Q: The target is a YciI family protein from Acidobacteriaceae.

Target sequence: MSSSSPKRPDVPRNLKPYFLCLLKKGPRWNITEGNEDLMPKYLAWLRSETEARRILFAGPVTDRGDIIGIAVLAADTADEASAIADANPGIESGHFLAELHPCFLPALDGVKVEY

Starting nanobody, numbered sequentially along the chain: QVQLVESGGGLVQAGGSLRLSCAVSGRTFSRLNSGWFRQAPGKEREFVATIDAVDGSTLYADSVKGRFTISRDTAKNMVFLQMNSLKIEDTALYYCAVGIPWFDLRFVSKATFDYWGQGTQVTVSS

Computed backbone of the complex, before any changes:
Amino acid sequence: MSSSSPKRPDVPRNLKPYFLCLLKKGPRWNITEGNEDLMPKYLAWLRSETEARRILFAGPVTDRGDIIGIAVLAADTADEASAIADANPGIESGHFLAELHPCFLPALDGVKVEY
Amino acid sequence: QVQLVESGGGLVQAGGSLRLSCAVSGRTFSRLNSGWFRQAPGKEREFVATIDAVDGSTLYADSVKGRFTISRDTAKNMVFLQMNSLKIEDTALYYCAVGIPWFDLRFVSKATFDYWGQGTQVTVSS
């Protein structure tokens, strides 16, 4: 039995741990009363988290299914990932729901979001 | 870079009709929401109509419902606004816009449109 098996040539060497956030329709998805500022609040929150590098990138999923957006979170633990997601104004209001998945992705340090 | 060019504006008598056209550059047109906005002198730019990129549903400002129809031709990268029963208060510079479909039409506003044309003037006379 070899204790030093070579790495597979097809496996990327720069996979790093992240959290994938699937933004989904929440229980109050269809409620529009009193939520005229939800979208501005959400977009402002998203920008703030992106500038702080807690969210590396995010965007809407546009096929009108139950997954309405995605984000990749720079969090070390599930508790840290949950703290980022729970601060989303749409999750606080019940319009959105976050589903968090630990994952490995190529290093994302160089991804830029322009404002 | 998406560029938009409106055409079809002009002078028309009240009660008349006019059809605006908007040519949109780029390969992503079919994936973007399309809309029309207008601005009268001294007033803020206001929403007129939008058509959803995904399911083709539409939303209209109350002031134009039943009179205006938004449509598009995704094969030709065109957006249209059919304006019937025109009123003097419809006089404005009309802008075509496209934007990322952040969720569904309940979330649409000026803030969700990313690219704008230069505008085409519509003047309704009595």
């Amino acid at each position: 039995m070899s204790s030093s098996s070579p790495k597979r040539p097809d496996v990327p060497r720069n996979l790093k741990p992240y959290f994938l956030c699937l933004l989904k329709k929440g229980p109050r998805w269809n409620i529009t009363e009193g939520n005229e500022d939800l979208m501005p609040k959400y977009l402002a929150w998203l920008r703030s988290e992106t500038e702080a590098r807690r969210i590396l990138f995010a965007g809407p999923v546009t096929d009108r299914g139950d997954i309405i957006g995605i984000a990749v979170l720079a969090a070390d633990t599930a508790d840290e990932a949950s703290a980022i997601a729970d601060a989303n104004p749409g999750i606080e209001s019940g319009h959105f729901l976050a589903e968090l998945h630990p994952c490995f992705l190529p290093a994302l340090d160089g991804v830029k979001v322009e404002y | 870079q998406v560029q938009l060019v409106e055409s079809g504006g002009g002078l028309v008598q009240a009660g008349g009709s006019l059809r605006l056209s908007c040519a949109v550059s780029g390969r992503t047109f079919s994936r973007l929401n399309s809309g029309w906005f207008r601005q009268a002198p001294g007033k803020e730019r206001e929403f007129v109509a939008t058509i959803d990129a995904v399911d083709g549903s539409t939303l209209y400002a109350d002031s134009v419902k039943g009179r205006f129809t938004i449509s598009r031709d995704t094969a030709k990268n065109m957006v249209f606004l059919q304006m019937n029963s025109l009123k003097i208060e419809d006089t404005a510079l009309y802008y075509c816009a496209v934007g990322i479909p952040w969720f569904d039409l309940r979330f649409v506003s000026k803030a969700t449109f990313d690219y704008w044309g230069q505008g085409t003037q519509v003047t309704v006379s009595s």

A: All structures and binding outcomes here are computed predictions, and none has been measured.

Q: What does R31S do in the binder's CDR1?

A: It is predicted to be neutral, so the starting design remains the current lead. The arginine only grazes target T62, and serine makes no lasting contact. With so little at stake, the long, charged side chain appears dispensable.

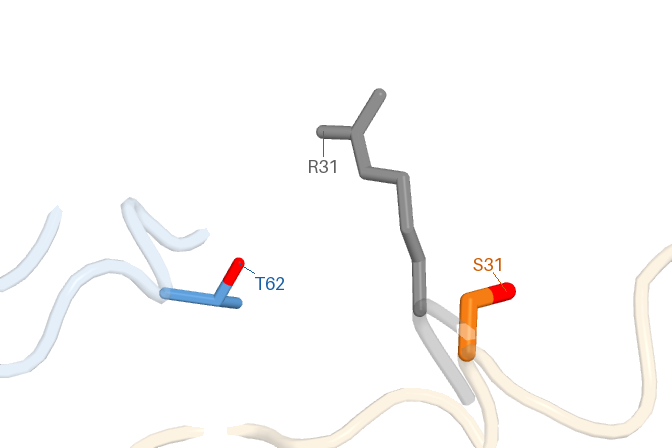
R31S near target T62, with the old side chain gray, the new one orange and target residues blue. In every panel, a dashed line is a polar contact in that particular model; the text follows the consensus of the predictions, so the two can differ.

Q: How does I100K+F103D in CDR3 fare?

A: Predicted binding is weaker. In the current lead, binder I100 rests on target P60, while F103 sits among target L23, W29, M39, Y42, I68 and F96. The variant has no reliable pose, so its contacts are unknown. Placing charges against these largely nonpolar surfaces is probably costly, though the two mutations cannot be judged separately.

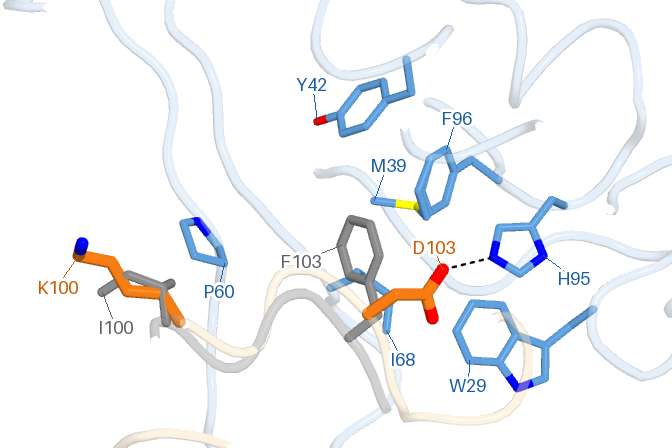
I100K+F103D with target W29, M39, Y42, P60, I68 and F96.

Q: What about N33Y in CDR1?

A: It ranks level with the current lead and is not kept. Asparagine brushes target R64, and the larger tyrosine finds no consistent partner, so the ring seems to add nothing to the interface.

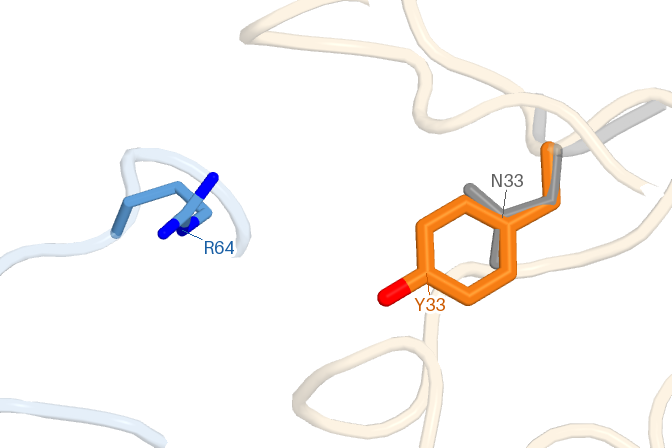
N33Y beside target R64.

Q: What happens with R106D in CDR3?

A: This variant scores far below the current lead. Binder R106 hydrogen-bonds to the backbone of target W29 and lies against W29 and T32, in a target loop. With aspartate, the complex cannot be modelled with confidence. A short, negatively charged side chain may be a poor neighbor for that loop's backbone carbonyls.

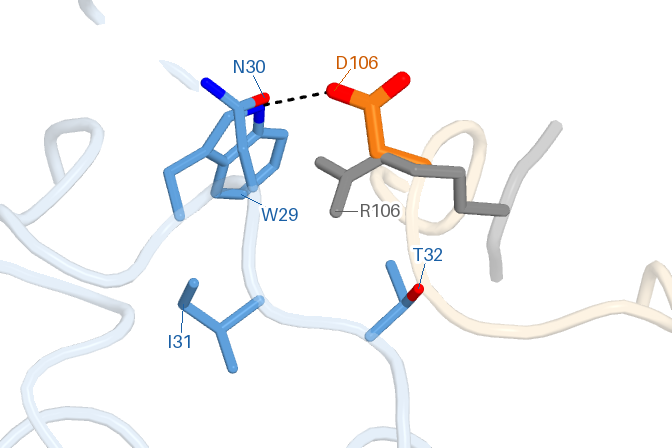
R106D with target W29, N30, I31 and T32.

Q: And R106A, at the same position?

A: Predicted binding is essentially unchanged, and the current lead stays. Alanine gives up the hydrogen bond to target W29 and only skims T32. Binder F107 shifts from target W29 toward T32 and N35, and binder F103 loses its backbone hydrogen bond to target R64. Arginine is evidently not essential, which suggests that aspartate's penalty comes from what it introduces.

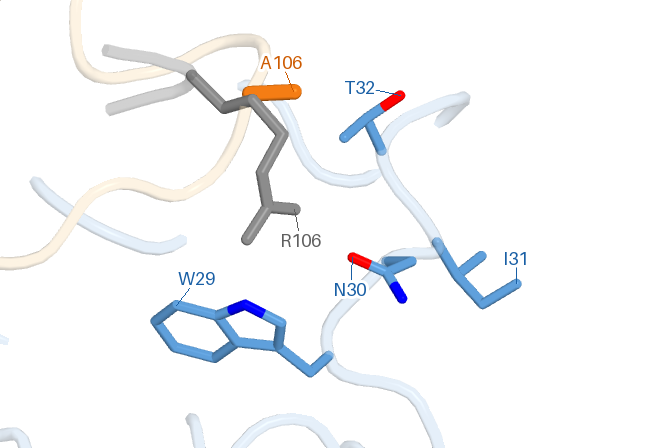
R106A with target W29, N30, I31 and T32.

Q: How does L105I in CDR3 compare?

A: It is expected to enhance affinity, and this variant becomes the current lead. Neither leucine nor isoleucine touches the target consistently, so contacts do not explain the gain. Isoleucine branches closer to the backbone and might help hold the loop in a useful shape.

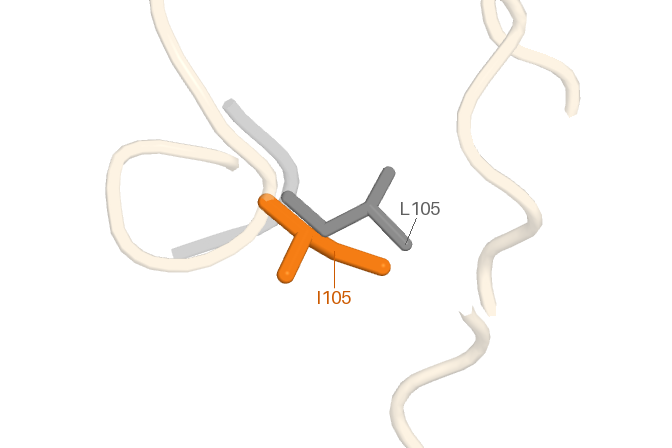
L105I, with no target residue close enough to be drawn.

Q: What is the effect of P101E+F103L in CDR3?

A: The pair is predicted to be strongly deleterious. In the current lead, binder P101 lies against target T62 and F103 fills the hydrophobic pocket around target W29, Y42 and F96. No dependable pose emerges for the variant. Glutamate removes proline's backbone restraint, and leucine is greasy but lacks a broad aromatic face; either change could be responsible.

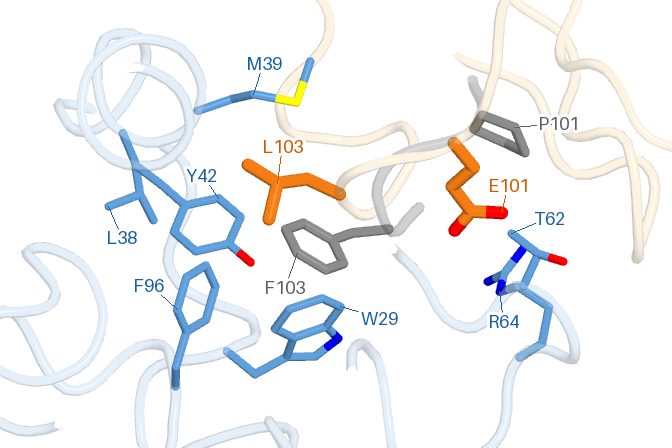
P101E+F103L with target W29, M39, Y42, T62, R64 and F96.

Q: What does D52T do in CDR2?

A: It ranks worse than the current lead. Aspartate forms a salt bridge with target R64, which uncharged threonine cannot replace. Binder F103 also loses its backbone hydrogen bond to R64, and binder F107 moves from target W29 and F96 to T32. The charge pair probably helps to position the binder as a whole.

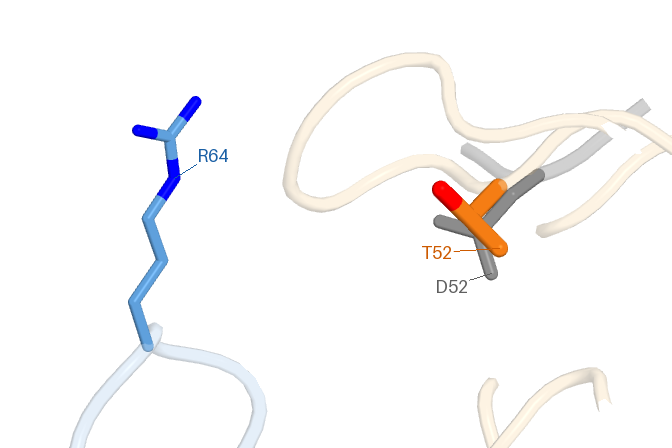
D52T beside target R64.

Q: How about V54T+R106Y, in CDR2 and CDR3?

A: Predicted binding is much weaker. Binder V54 leans on target T62 and R64; threonine instead hydrogen-bonds to the T62 backbone and touches D63 and R64. Tyrosine at binder position 106 keeps contact with target T32 but loses W29, including the hydrogen bond, and N30. Since alanine was tolerated there, those losses alone seem an unlikely cause. The bulky ring or the more polar threonine may fit poorly, but this variant cannot tell them apart.

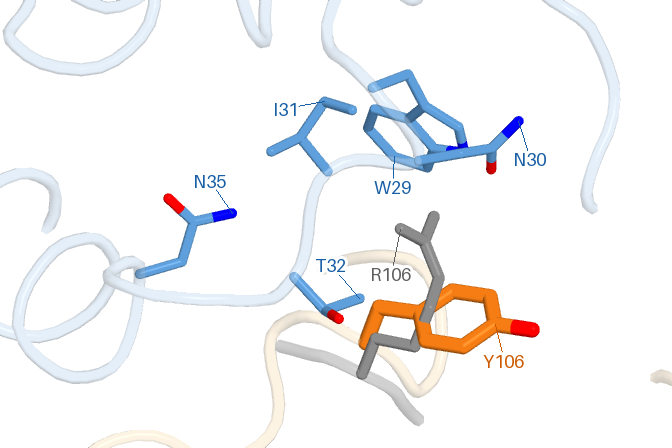
R106Y with target W29, N30, I31, T32 and N35.

Q: What follows from F107G in CDR3?

A: It is expected to reduce affinity. The phenylalanine covers target W29, L38, M39, H95 and F96, and glycine keeps none of that. Binder I105 moves onto target W29, T32 and L38, while the hydrogen bonds from binder F103 to target R64 and from binder R106 to target W29 disappear. Isoleucine apparently cannot make up for the missing ring.

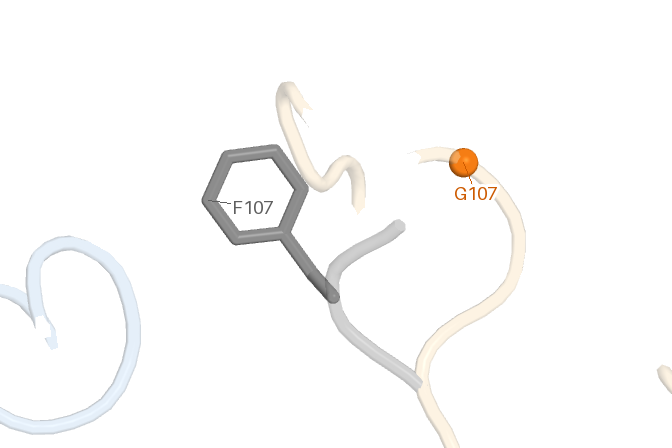
F107G, with the old binder laid onto the new pose and no target residue close enough to be drawn.

Q: Where does R106G rank?

A: It scores below the current lead. Glycine loses arginine's hydrogen bond and keeps only glancing contact with target W29 and T32. Binder I105 gains target L38, but binder W102 loses target L46, F107 loses L38, and F103 no longer hydrogen-bonds to R64. Given alanine's neutral result, glycine's flexibility may be the problem, loosening the loop that carries these aromatic residues.

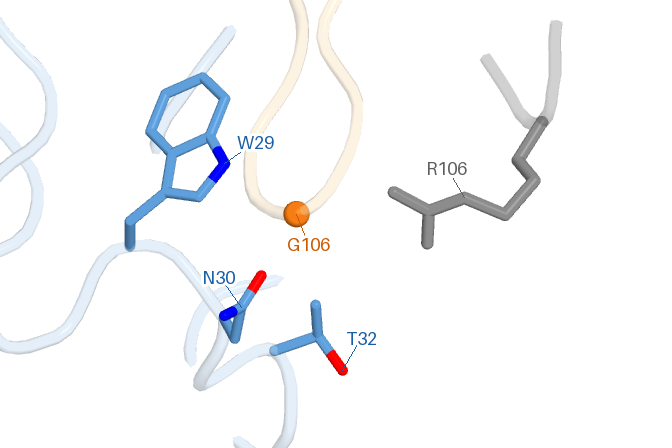
R106G with target W29, N30 and T32, the old binder laid onto the new pose.

Q: What does D114A do, near the end of CDR3?

A: It is predicted to be beneficial, making this variant the current lead, with L105I retained. Neither aspartate nor alanine has a stable contact with the target. Removing the charge might alter how the base of the loop settles, but the interface offers no direct explanation.

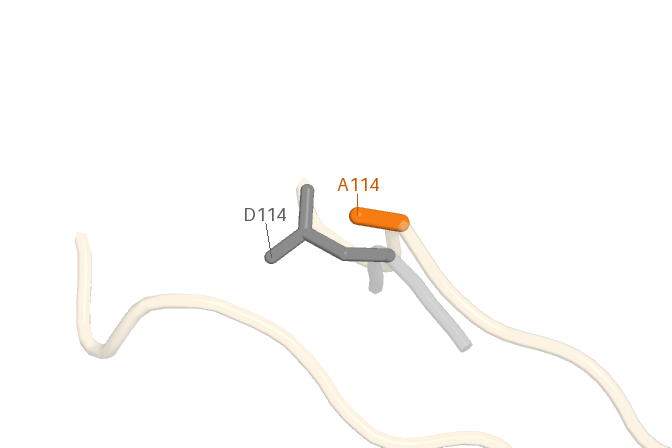
D114A, with no target residue close enough to be drawn.

Q: How does F103I+T112G in CDR3 perform?

A: It ranks far worse than the current lead. Isoleucine still reaches target M39, Y42 and F96, but loses L23, W29, I68 and the backbone hydrogen bond to R64. Binder T112 rests on target M39, whereas glycine only grazes M39 and L43.

The neighbors rearrange too: binder W102 loses target Y42, and F107 loses W29 and M39. Binder D55 gains a salt bridge with target R64 and binder D104 meets target W29, evidently without compensating. An underfilled pocket is a plausible cause, although the glycine may contribute.

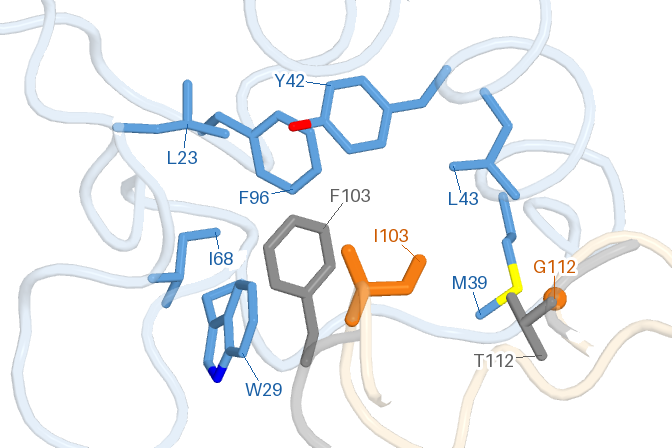
F103I+T112G with target L23, W29, M39, Y42, L43, I68 and F96.

Q: What about T28Y+L32Y in the binder's CDR1?

A: Predicted binding is stronger, and both mutations join the current lead. Neither position engages the target steadily before or after, and binder F107 and T112 actually lose contact with target L38 and M39, respectively. The contacts therefore leave the gain unexplained. The tyrosines might support the binder's own loops, but neither can be credited alone.

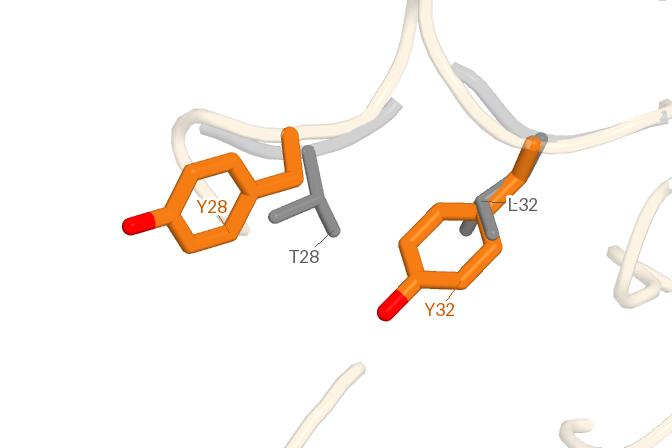
T28Y+L32Y, with no target residue close enough to be drawn.

Q: What does A111V do in CDR3?

A: It scores about the same as the current lead and is not adopted. Alanine touches target P40, and valine extends this to M39 and L43 on the same helix. There seems to be room for a larger nonpolar group, but the extra contact brings no predicted benefit.

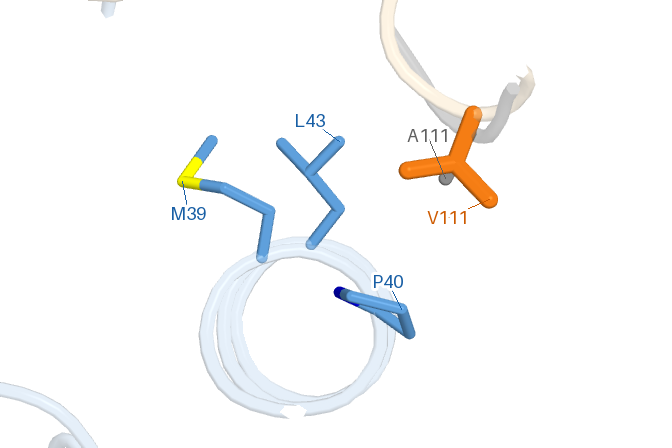
A111V with target M39, P40 and L43.

Q: Which design is best overall?

A: The one carrying T28Y+L32Y+L105I+D114A. It ranks far better than the starting design, and its interface is predicted with confidence.

Final sequence: QVQLVESGGGLVQAGGSLRLSCAVSGRYFSRYNSGWFRQAPGKEREFVATIDAVDGSTLYADSVKGRFTISRDTAKNMVFLQMNSLKIEDTALYYCAVGIPWFDIRFVSKATFAYWGQGTQVTVSS

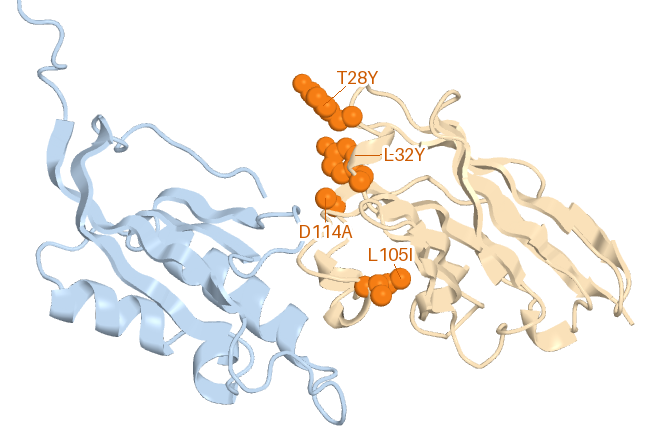
The final complex, with the target pale blue, the binder pale orange and side chains that differ from the start shown as orange spheres.

Q: What does this target want from a binder?

A: The predictions favor an aromatic CDR3 core against the target's hydrophobic surface. Binder W102 spans target M39, Y42, L43, L46, G59 and P60, though it was never mutated. Binder F103 fills the pocket of target L23, W29, M39, Y42, I68 and F96, and F107 covers W29 and M39. Removing the F107 ring weakens predicted binding, as does every replacement of F103 tried, always alongside another mutation.

Around that core, the predictions favor an acidic residue at binder position 52 to pair with target R64, which binder V54 and D104 also touch. Nonpolar binder I100, P101 and A111 rest on target P60, T62 and P40, respectively. Binder position 106 accepts arginine or alanine, and position 111 alanine or valine.

The changes to avoid are aspartate or glycine at binder position 106 and loss of the salt bridge. Paired mutations also caution against charges at 100, 101 or 103, smaller side chains at 103, and V54T together with R106Y. All the predicted gains come from positions without steady target contact, so the favored approach is to preserve the core and vary the loop residues around it.